Reshaping a minibinder for a DinB-like protein

The target is a DinB-like domain-containing protein from Bacillales.

Target sequence: MLKNDSVAIIEQYKRNLAGYTIDQLRYKFQEDVWSIGQMYIHVIDVAEEYIDHIQTCTMETQEKHGGKTEVGTKVFIEKVWPDVRVKLEEPVNRTRNPNSKEEIIAGLEQVLKKMRYWEEQVRVTNQACKVRHGWFGWLNARDWFEMIGMHSRHHLRQKARLDEKLVEAGLCNNSLN

Starting binder sequence: GKTVAEVLKELGAVTEATQEKLNKTTDPKIRNKIIGDFAEIAEIKMAEMKEAGMDPKDAMKVLYKIMEYLSQRE

Backbone model:
Amino acid sequence: MLKNDSVAIIEQYKRNLAGYTIDQLRYKFQEDVWSIGQMYIHVIDVAEEYIDHIQTCTMETQEKHGGKTEVGTKVFIEKVWPDVRVKLEEPVNRTRNPNSKEEIIAGLEQVLKKMRYWEEQVRVTNQACKVRHGWFGWLNARDWFEMIGMHSRHHLRQKARLDEKLVEAGLCNNSLN
Amino acid sequence: GKTVAEVLKELGAVTEATQEKLNKTTDPKIRNKIIGDFAEIAEIKMAEMKEAGMDPKDAMKVLYKIMEYLSQRE
């Protein structure tokens, strides 16, 4: 049986990065919509946050009896991020628009290095040691690792839409990833 | 017992109070706690609505609409 692999999705983002110039990565067709570069920074930052939670789960000695919320249970059964429209990313614009392609590469490589270190270890951690996600409930290390993939895969649709905007703006020779 | 409409009104009030708390902070850890506390209440209200006769799929749609609303920033 083929598995969705969180590492494979991040590797895909890294491969796709090779096809962009810094000008393409920084392009914003509207002030309140992320550039592709901002999307990459967000994916990296969220992956790092989830990795920190994995580490907390492995260091935690207190077991948690609580479980996933109904939303969390649905998400993990279906393997699909919630289909909700999130505005916080665009209006806030707190995610920086990167000044270099190299900083994105470095962020992805650091995330991948950490993910490869953790991917075997999360299989043997105490599953009752958990960190609470606000919407999804109490998640163990395996859950947090899998969530990196689900969240990153969710943003592939956004990437596709942003690639279309590059083509519309004449900034891409039909090199859609 | 309570009707679906009464539970929805209660859930709406808790949702608005939660939005007000979220508007006061940008700290991700504090926001995560605020959302987690809301989600515990929402689980109870979802169970009450389903017990009062609401289709479970409709109850989930209500929760997703609340998620979308609380994810907006002012």
């Amino acid at each position: 049986m083929l598995k969705n692999d969180s590492v494979a999705i991040i590797e895909q983002y890294k491969r796709n990065l090779a096809g962009y110039t810094i000008d393409q990565l920084r392009y914003k067709f509207q002030e309140d919509v992320w550039s592709i570069g901002q999307m990459y920074i967000h994916v990296i930052d969220v992956a790092e946050e989830y990795i920190d939670h994995i580490q907390t789960c492995t260091m935690e000695t207190q077991e948690k009896h609580g479980g996933k919320t109904e939303v969390g249970t649905k998400v993990f059964i279906e393997k699909v991020w919630p289909d909700v429209r999130v505005k916080l990313e665009e209006p806030v614009n707190r995610t920086r628009n990167p000044n270099s392609k190299e900083e994105i590469i470095a962020g992805l490589e650091q995330v991948l290095k950490k993910m490869r270190y953790w991917e075997e270890q999360v299989r043997v951690t105490n599953q009752a040691c958990k960190v609470r996600h606000g919407w999804f409930g109490w998640l163990n290390a395996r859950d947090w690792f899998e969530m990196i993939g689900m969240h990153s895969r969710h943003h592939l649709r956004q990437k596709a839409r942003l690639d279309e905007k590059l083509v519309e703006a004449g900034l891409c020779n039909n090199s859609l990833n | 017992g309570k009707t679906v409409a009464e539970v929805l009104k209660e859930l709406g009030a808790v949702t608005e109070a939660t939005q007000e708390k979220l508007n006061k902070t940008t700290d991700p850890k504090i926001r995560n706690k605020i959302i987690g506390d809301f989600a515990e209440i929402a689980e109870i209200k979802m169970a009450e609505m389903k017990e009062a006769g609401m289709d479970p799929k409709d109850a989930m749609k209500v929760l997703y609409k609340i998620m979308e609303y609380l994810s907006q920033r002012e």

All structures and binding outcomes here are computed predictions, not measurements.

Q: The binder's R73, in its tail, sits near the target's R94, another positive charge. Does R73L make a better binder?

A: No, a far worse one is predicted, and the start remains the baseline. The variant cannot be placed reliably on the target, so contacts offer no explanation.

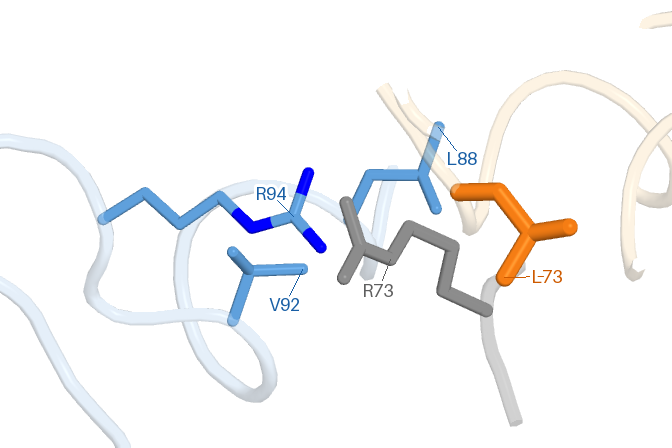
R73L overlaid on the earlier pose near target L88, V92 and R94, with the old side chain gray, the new one orange and target residues blue. These views use one predicted model apiece and draw its polar contacts as dashes; a bond that most other predictions lack is treated as absent in the text.

Q: K33, in the binder's second helix, only grazes target R132. Should K33D be avoided?

A: No, it boosts predicted binding and joins the baseline. D33 forms a salt bridge with R132 and hydrogen-bonds to it through its own backbone. Replacing a positive charge with a negative one beside an arginine probably explains the gain.

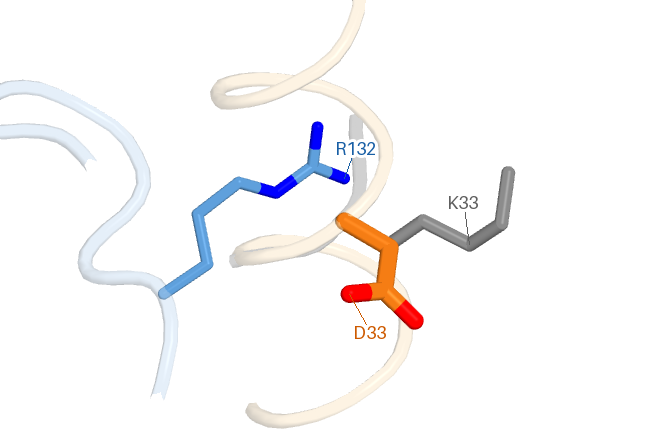
K33D beside target R132.

Q: In the binder's third helix, E68 lies against target V84 and R85, hydrogen-bonding to the latter's backbone, and L70 rests on target W135. Binder R73 brushes target E89. May I ask whether E68Y/L70V/R73L is bad news?

A: Yes, very bad news for predicted binding. The binder shifts: Y68 meets target V84, V86, L88 and W135, while L73 meets target W81, P82, W135 and F136. V70 has no lasting contact, and binder I35 and F38 leave W135. The new hydrophobic contacts may come at the expense of a better arrangement, though no single swap can be blamed.

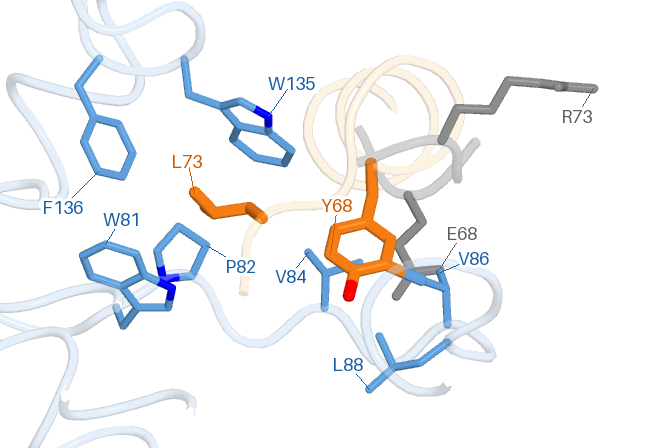
R73L and E68Y near target W81, V84, W135 and F136, with the old binder overlaid on the new pose.

Q: N32, in the binder's second helix, hydrogen-bonds to the backbone of target R132 and G134. Does N32Q improve recognition of the target?

A: No, predicted recognition worsens. Q32 keeps the bond to G134 but loses the one to R132. Glutamine carries the same amide one carbon farther out, probably too far to bridge both sites.

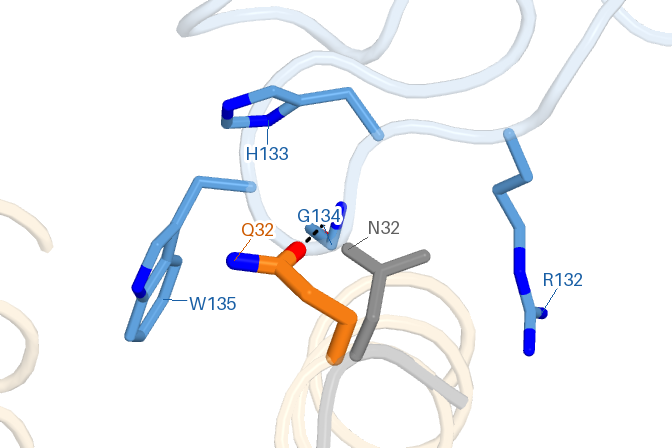
N32Q beside target R132, H133, G134 and W135.

Q: M60, in the binder's third helix, leans on target E70 and K74, while S71 in its tail skims target V86 and W135. Tighter or looser binding after M60Y/S71Q?

A: Much looser, the prediction says. Y60 adds contact with target V71 and Q71 remains peripheral, but binder M67 loses target P82. The bulky ring may disturb how the helix sits, although the swaps are not tested separately.

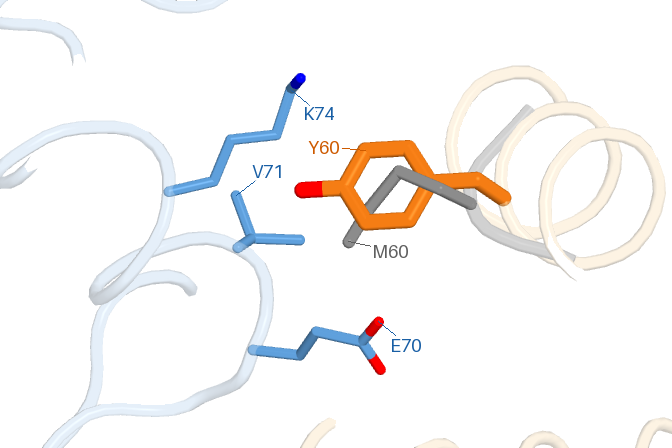
M60Y beside target E70, V71 and K74.

Q: G36, in the binder's second helix, lightly contacts target R132 and G134. Would G36Q help or hurt the interaction?

A: It is predicted to hurt badly, and no dependable bound arrangement emerges. Glycine has no side chain, so it plausibly lets the helix approach the target where glutamine cannot fit.

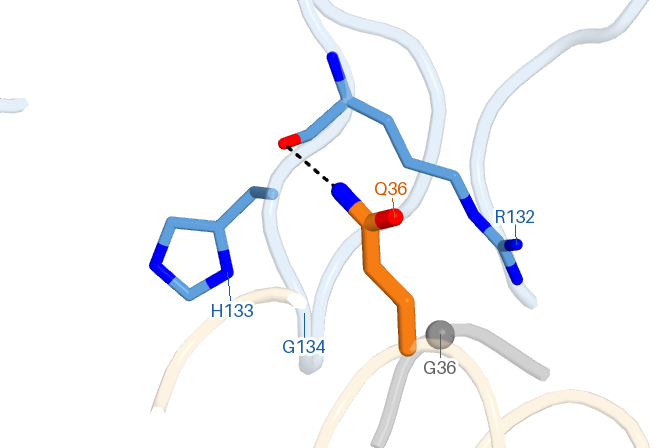
G36Q beside target R132, H133 and G134.

Q: The binder's loop residue T26 and terminal E74 have no stable target contact, and its Q72 just reaches target K87 and E89. Does T26D/Q72T/E74L make a better binder?

A: Yes, by prediction it does, and all three swaps enter the baseline. T72 hydrogen-bonds to target W135, L74 nestles among target W81, P82, V84 and W135, and D26 grazes target P91 and V92. Binder R73 also gains a salt bridge with target E49. Anchoring the tail in a hydrophobic patch is a likely reason, but the credit belongs to the set.

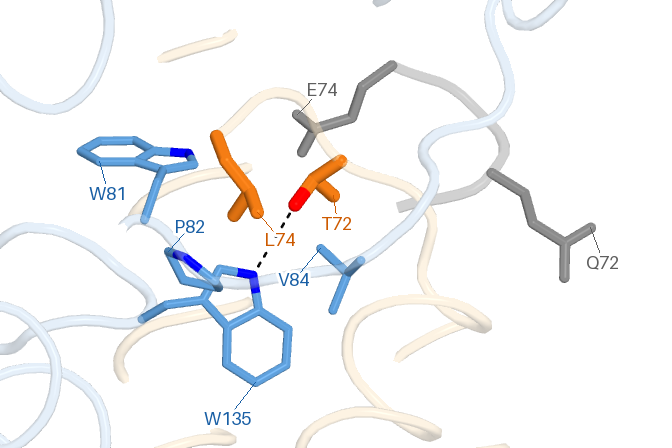
E74L and Q72T near target W81, P82, V84 and W135, with the old binder overlaid on the new pose.

Q: Binder R73 now pairs with target E49. Should R73T be avoided?

A: Not necessarily; it is predicted to be neutral, and the baseline keeps R73. T73 trades the salt bridge for a hydrogen bond to target N93, which may compensate.

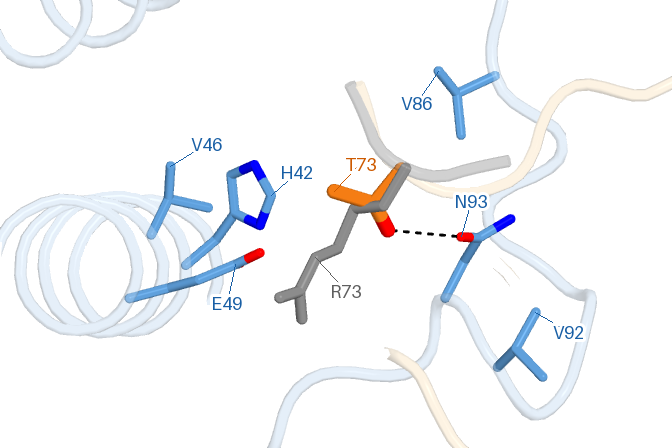
R73T with target H42, E49 and N93.

Q: Q19, in the binder's first helix, has no regular target partner. E43, in its second, lies against target T69 and E70, bonding to the backbone of E70 but sitting near its negative charge. Is Q19K/E43D bad news for binding?

A: No, the prediction is good news, and both swaps join the baseline. D43 keeps the packing and hydrogen bond without the close approach of like charges, while K19 still has no partner. The shorter acid plausibly eases repulsion, though neither swap is isolated.

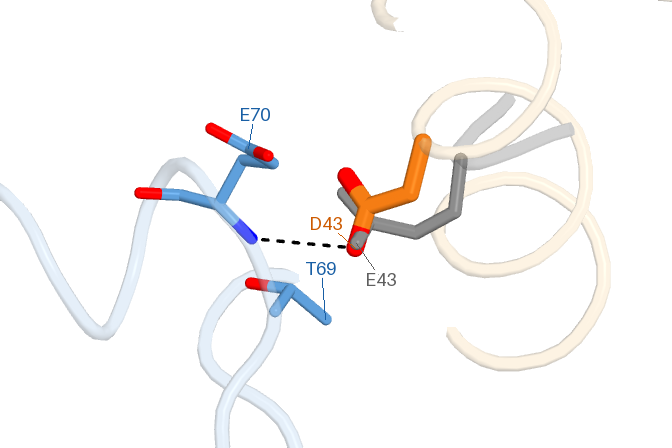
E43D beside target T69 and E70.

Q: E40, in the binder's second helix, forms a salt bridge with target R132. In its third, M60 contacts target E70 and K74, and M67 fits against target V71, P82 and W135. Does E40D/M60A/M67W improve recognition?

A: No, predicted recognition worsens sharply. D40 keeps the salt bridge, A60 loses contact, and W67 lies against target P82, V84, W135 and F136. The binder shifts, breaking its T72 hydrogen bond and parting its L74 from target W81. Lost packing at 60, added bulk at 67 or the combination of all three swaps could be responsible.

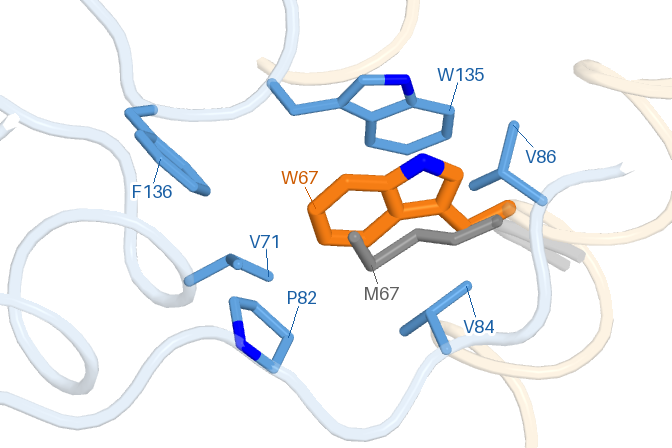
M67W among target V71, P82, V84, W135 and F136.

Q: K50, in the binder's second helix, forms a salt bridge with target E70, and binder T72 hydrogen-bonds to target W135. Tighter or looser after K50R/T72S?

A: Neither, really, as modelled, so the baseline stands. R50 preserves the charge and the bridge. S72 loses the hydrogen bond, but binder R73 regains a salt bridge with target E49 that had lapsed in the baseline, so gains and losses may cancel.

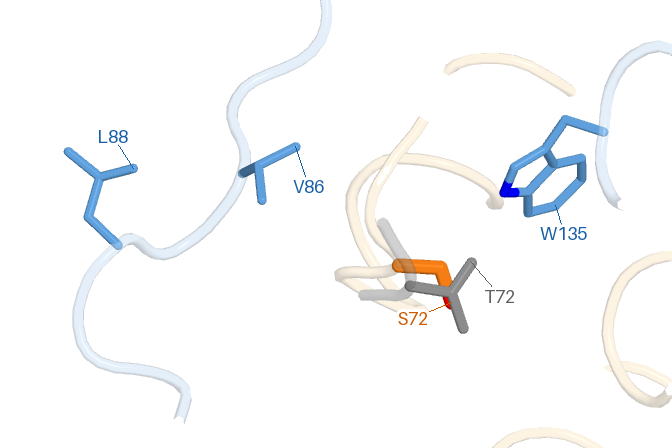
T72S beside target V86, L88 and W135.

Q: In the baseline, binder R73 only skims target H42, V46, E49, L88 and W135. Would R73A help or hurt?

A: Neither, by prediction, and the swap is not kept. A73 makes no lasting contact, which suggests that the arginine's glancing contacts contribute little here.

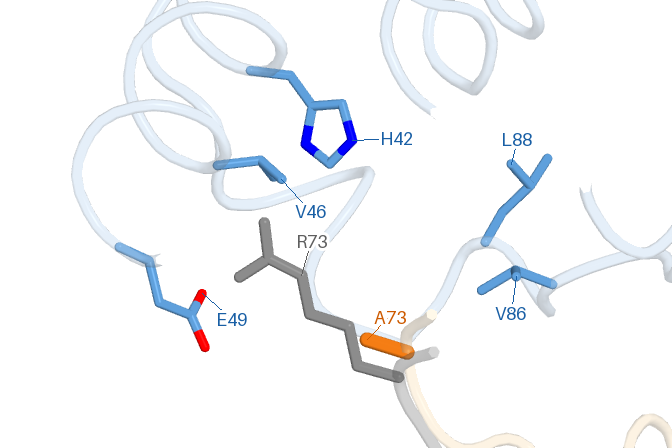
R73A near target H42, V46, E49 and L88.

Q: Binder N32 bonds to the backbone of target R132 and G134, and F38, in the same helix, rests on target W135. Binder E68 contacts target V84 and R85. Does N32G/F38Q/E68Y make a better binder?

A: No, a far worse one is expected. G32 loses the hydrogen bonds, and Q38 leaves W135. Y68 lies along target V84, R85 and V86 but lacks glutamate's bond to the R85 backbone. Losing several anchors probably explains the drop, though their shares are unknown.

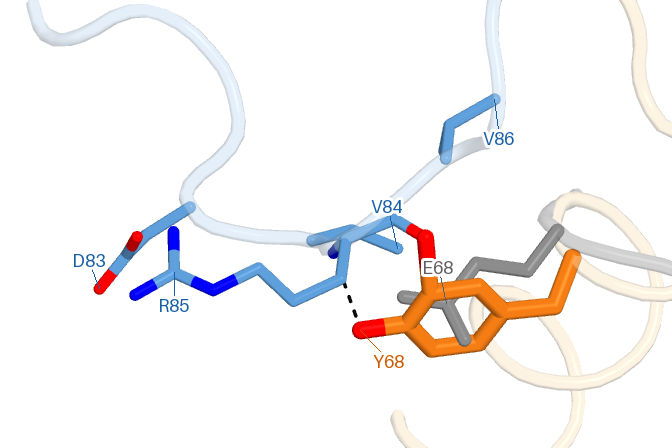
E68Y beside target D83, V84, R85 and V86.

Q: D37, in the binder's second helix, forms a salt bridge with target R132, while binder R73 has only its glancing contacts. Should D37Y/R73A be avoided?

A: Yes, predicted binding drops steeply. Y37 merely brushes R132, A73 has no stable partner, and binder T72 loses its bond to target W135. Because R73A alone is neutral on this baseline, D37Y is the likely cause: an uncharged ring cannot replace the salt bridge.

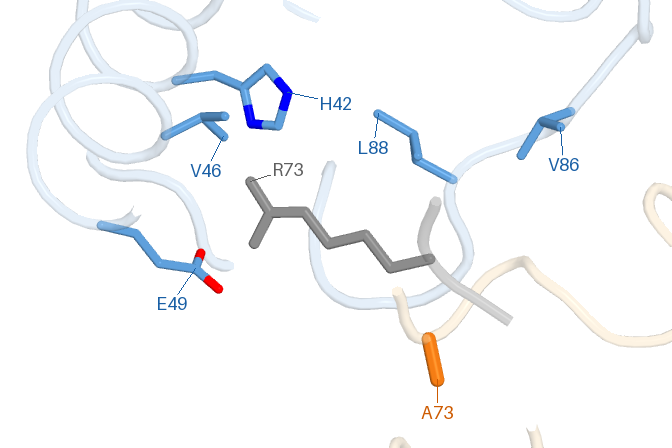
R73A, from the paired swap, near target H42, V46, E49 and L88.

Q: Binder D43 sits against target T69 and E70 and bonds to the latter's backbone. Might I ask whether D43K is bad news?

A: Yes, predicted binding is weaker. K43 only grazes target K68 and E70, and the hydrogen bond is gone. A positive charge near E70 looks attractive, but this site seems to prefer a side chain that can accept a hydrogen bond from the backbone, which lysine cannot.

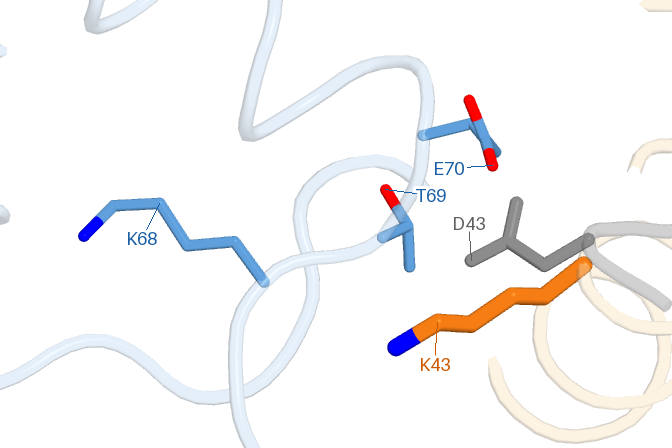
D43K beside target K68, T69 and E70.

Q: L63, in the binder's third helix, presses against target V71. Does L63V improve recognition?

A: No; predicted recognition is about the same, and the baseline keeps L63. The shorter V63 just reaches target V71 and W135, and binder K50 loses its salt bridge. However, binder A39, M46 and M60 gain contacts with target W135, E70 and V71 respectively, perhaps making up the difference.

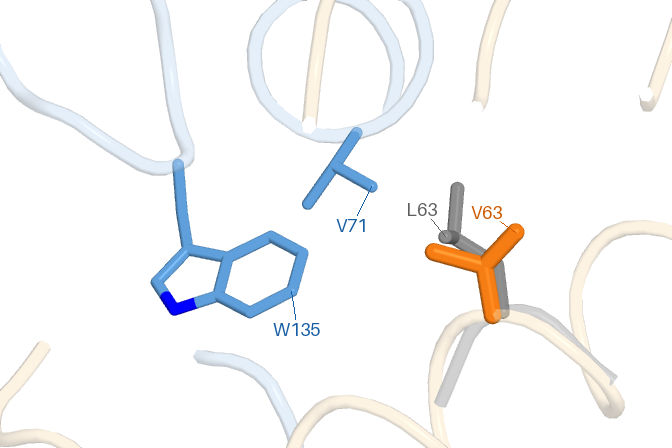
L63V beside target V71 and W135.

The best design overall carries Q19K/T26D/K33D/E43D/Q72T/E74L. It is predicted to bind far better than the start, with a confidently modelled interface.

Final binder sequence: GKTVAEVLKELGAVTEATKEKLNKTDDPKIRNDIIGDFAEIADIKMAEMKEAGMDPKDAMKVLYKIMEYLSTRL

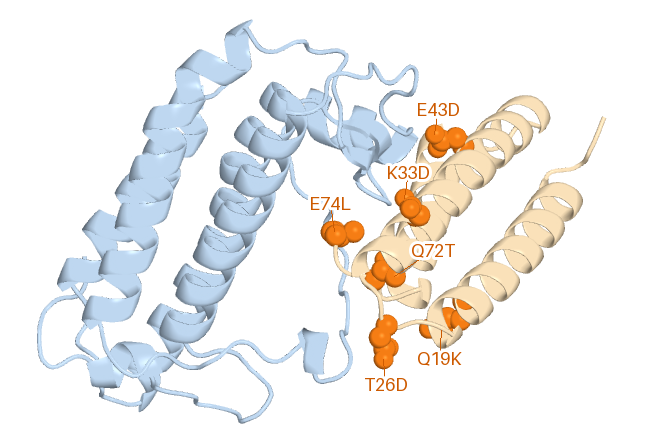
The final complex, with the target pale blue, the binder pale orange and side chains that differ from the start as orange spheres.

What does this target want from a binder? Around target R132, the predictions favor acids at binder positions 33, 37 and 40, with asparagine at 32 to reach the target backbone and glycine at 36, apparently to leave room. Near target E70, they favor a short hydrogen-bond acceptor, aspartate, at binder position 43, while lysine or arginine can serve at 50.

Across the hydrophobic surface formed by target V71, W81, P82, V84 and W135, the favored design places the nonpolar or aromatic binder residues I35, F38, L63, Y64, M67, L70 and L74, with M60 nearby. Binder E68, S71 and T72 add hydrogen bonds to target R85, K87 and W135 respectively. Valine is tolerated at binder position 63, as are threonine and alanine at 73 once the tail is anchored.

The predictions argue against glutamine at binder position 32 or 36, tyrosine at 37, lysine at 43 and, at least in the original tail, leucine at 73. Large aromatic residues at 60, 67 and 68 also deserve caution, though they appear only alongside other swaps.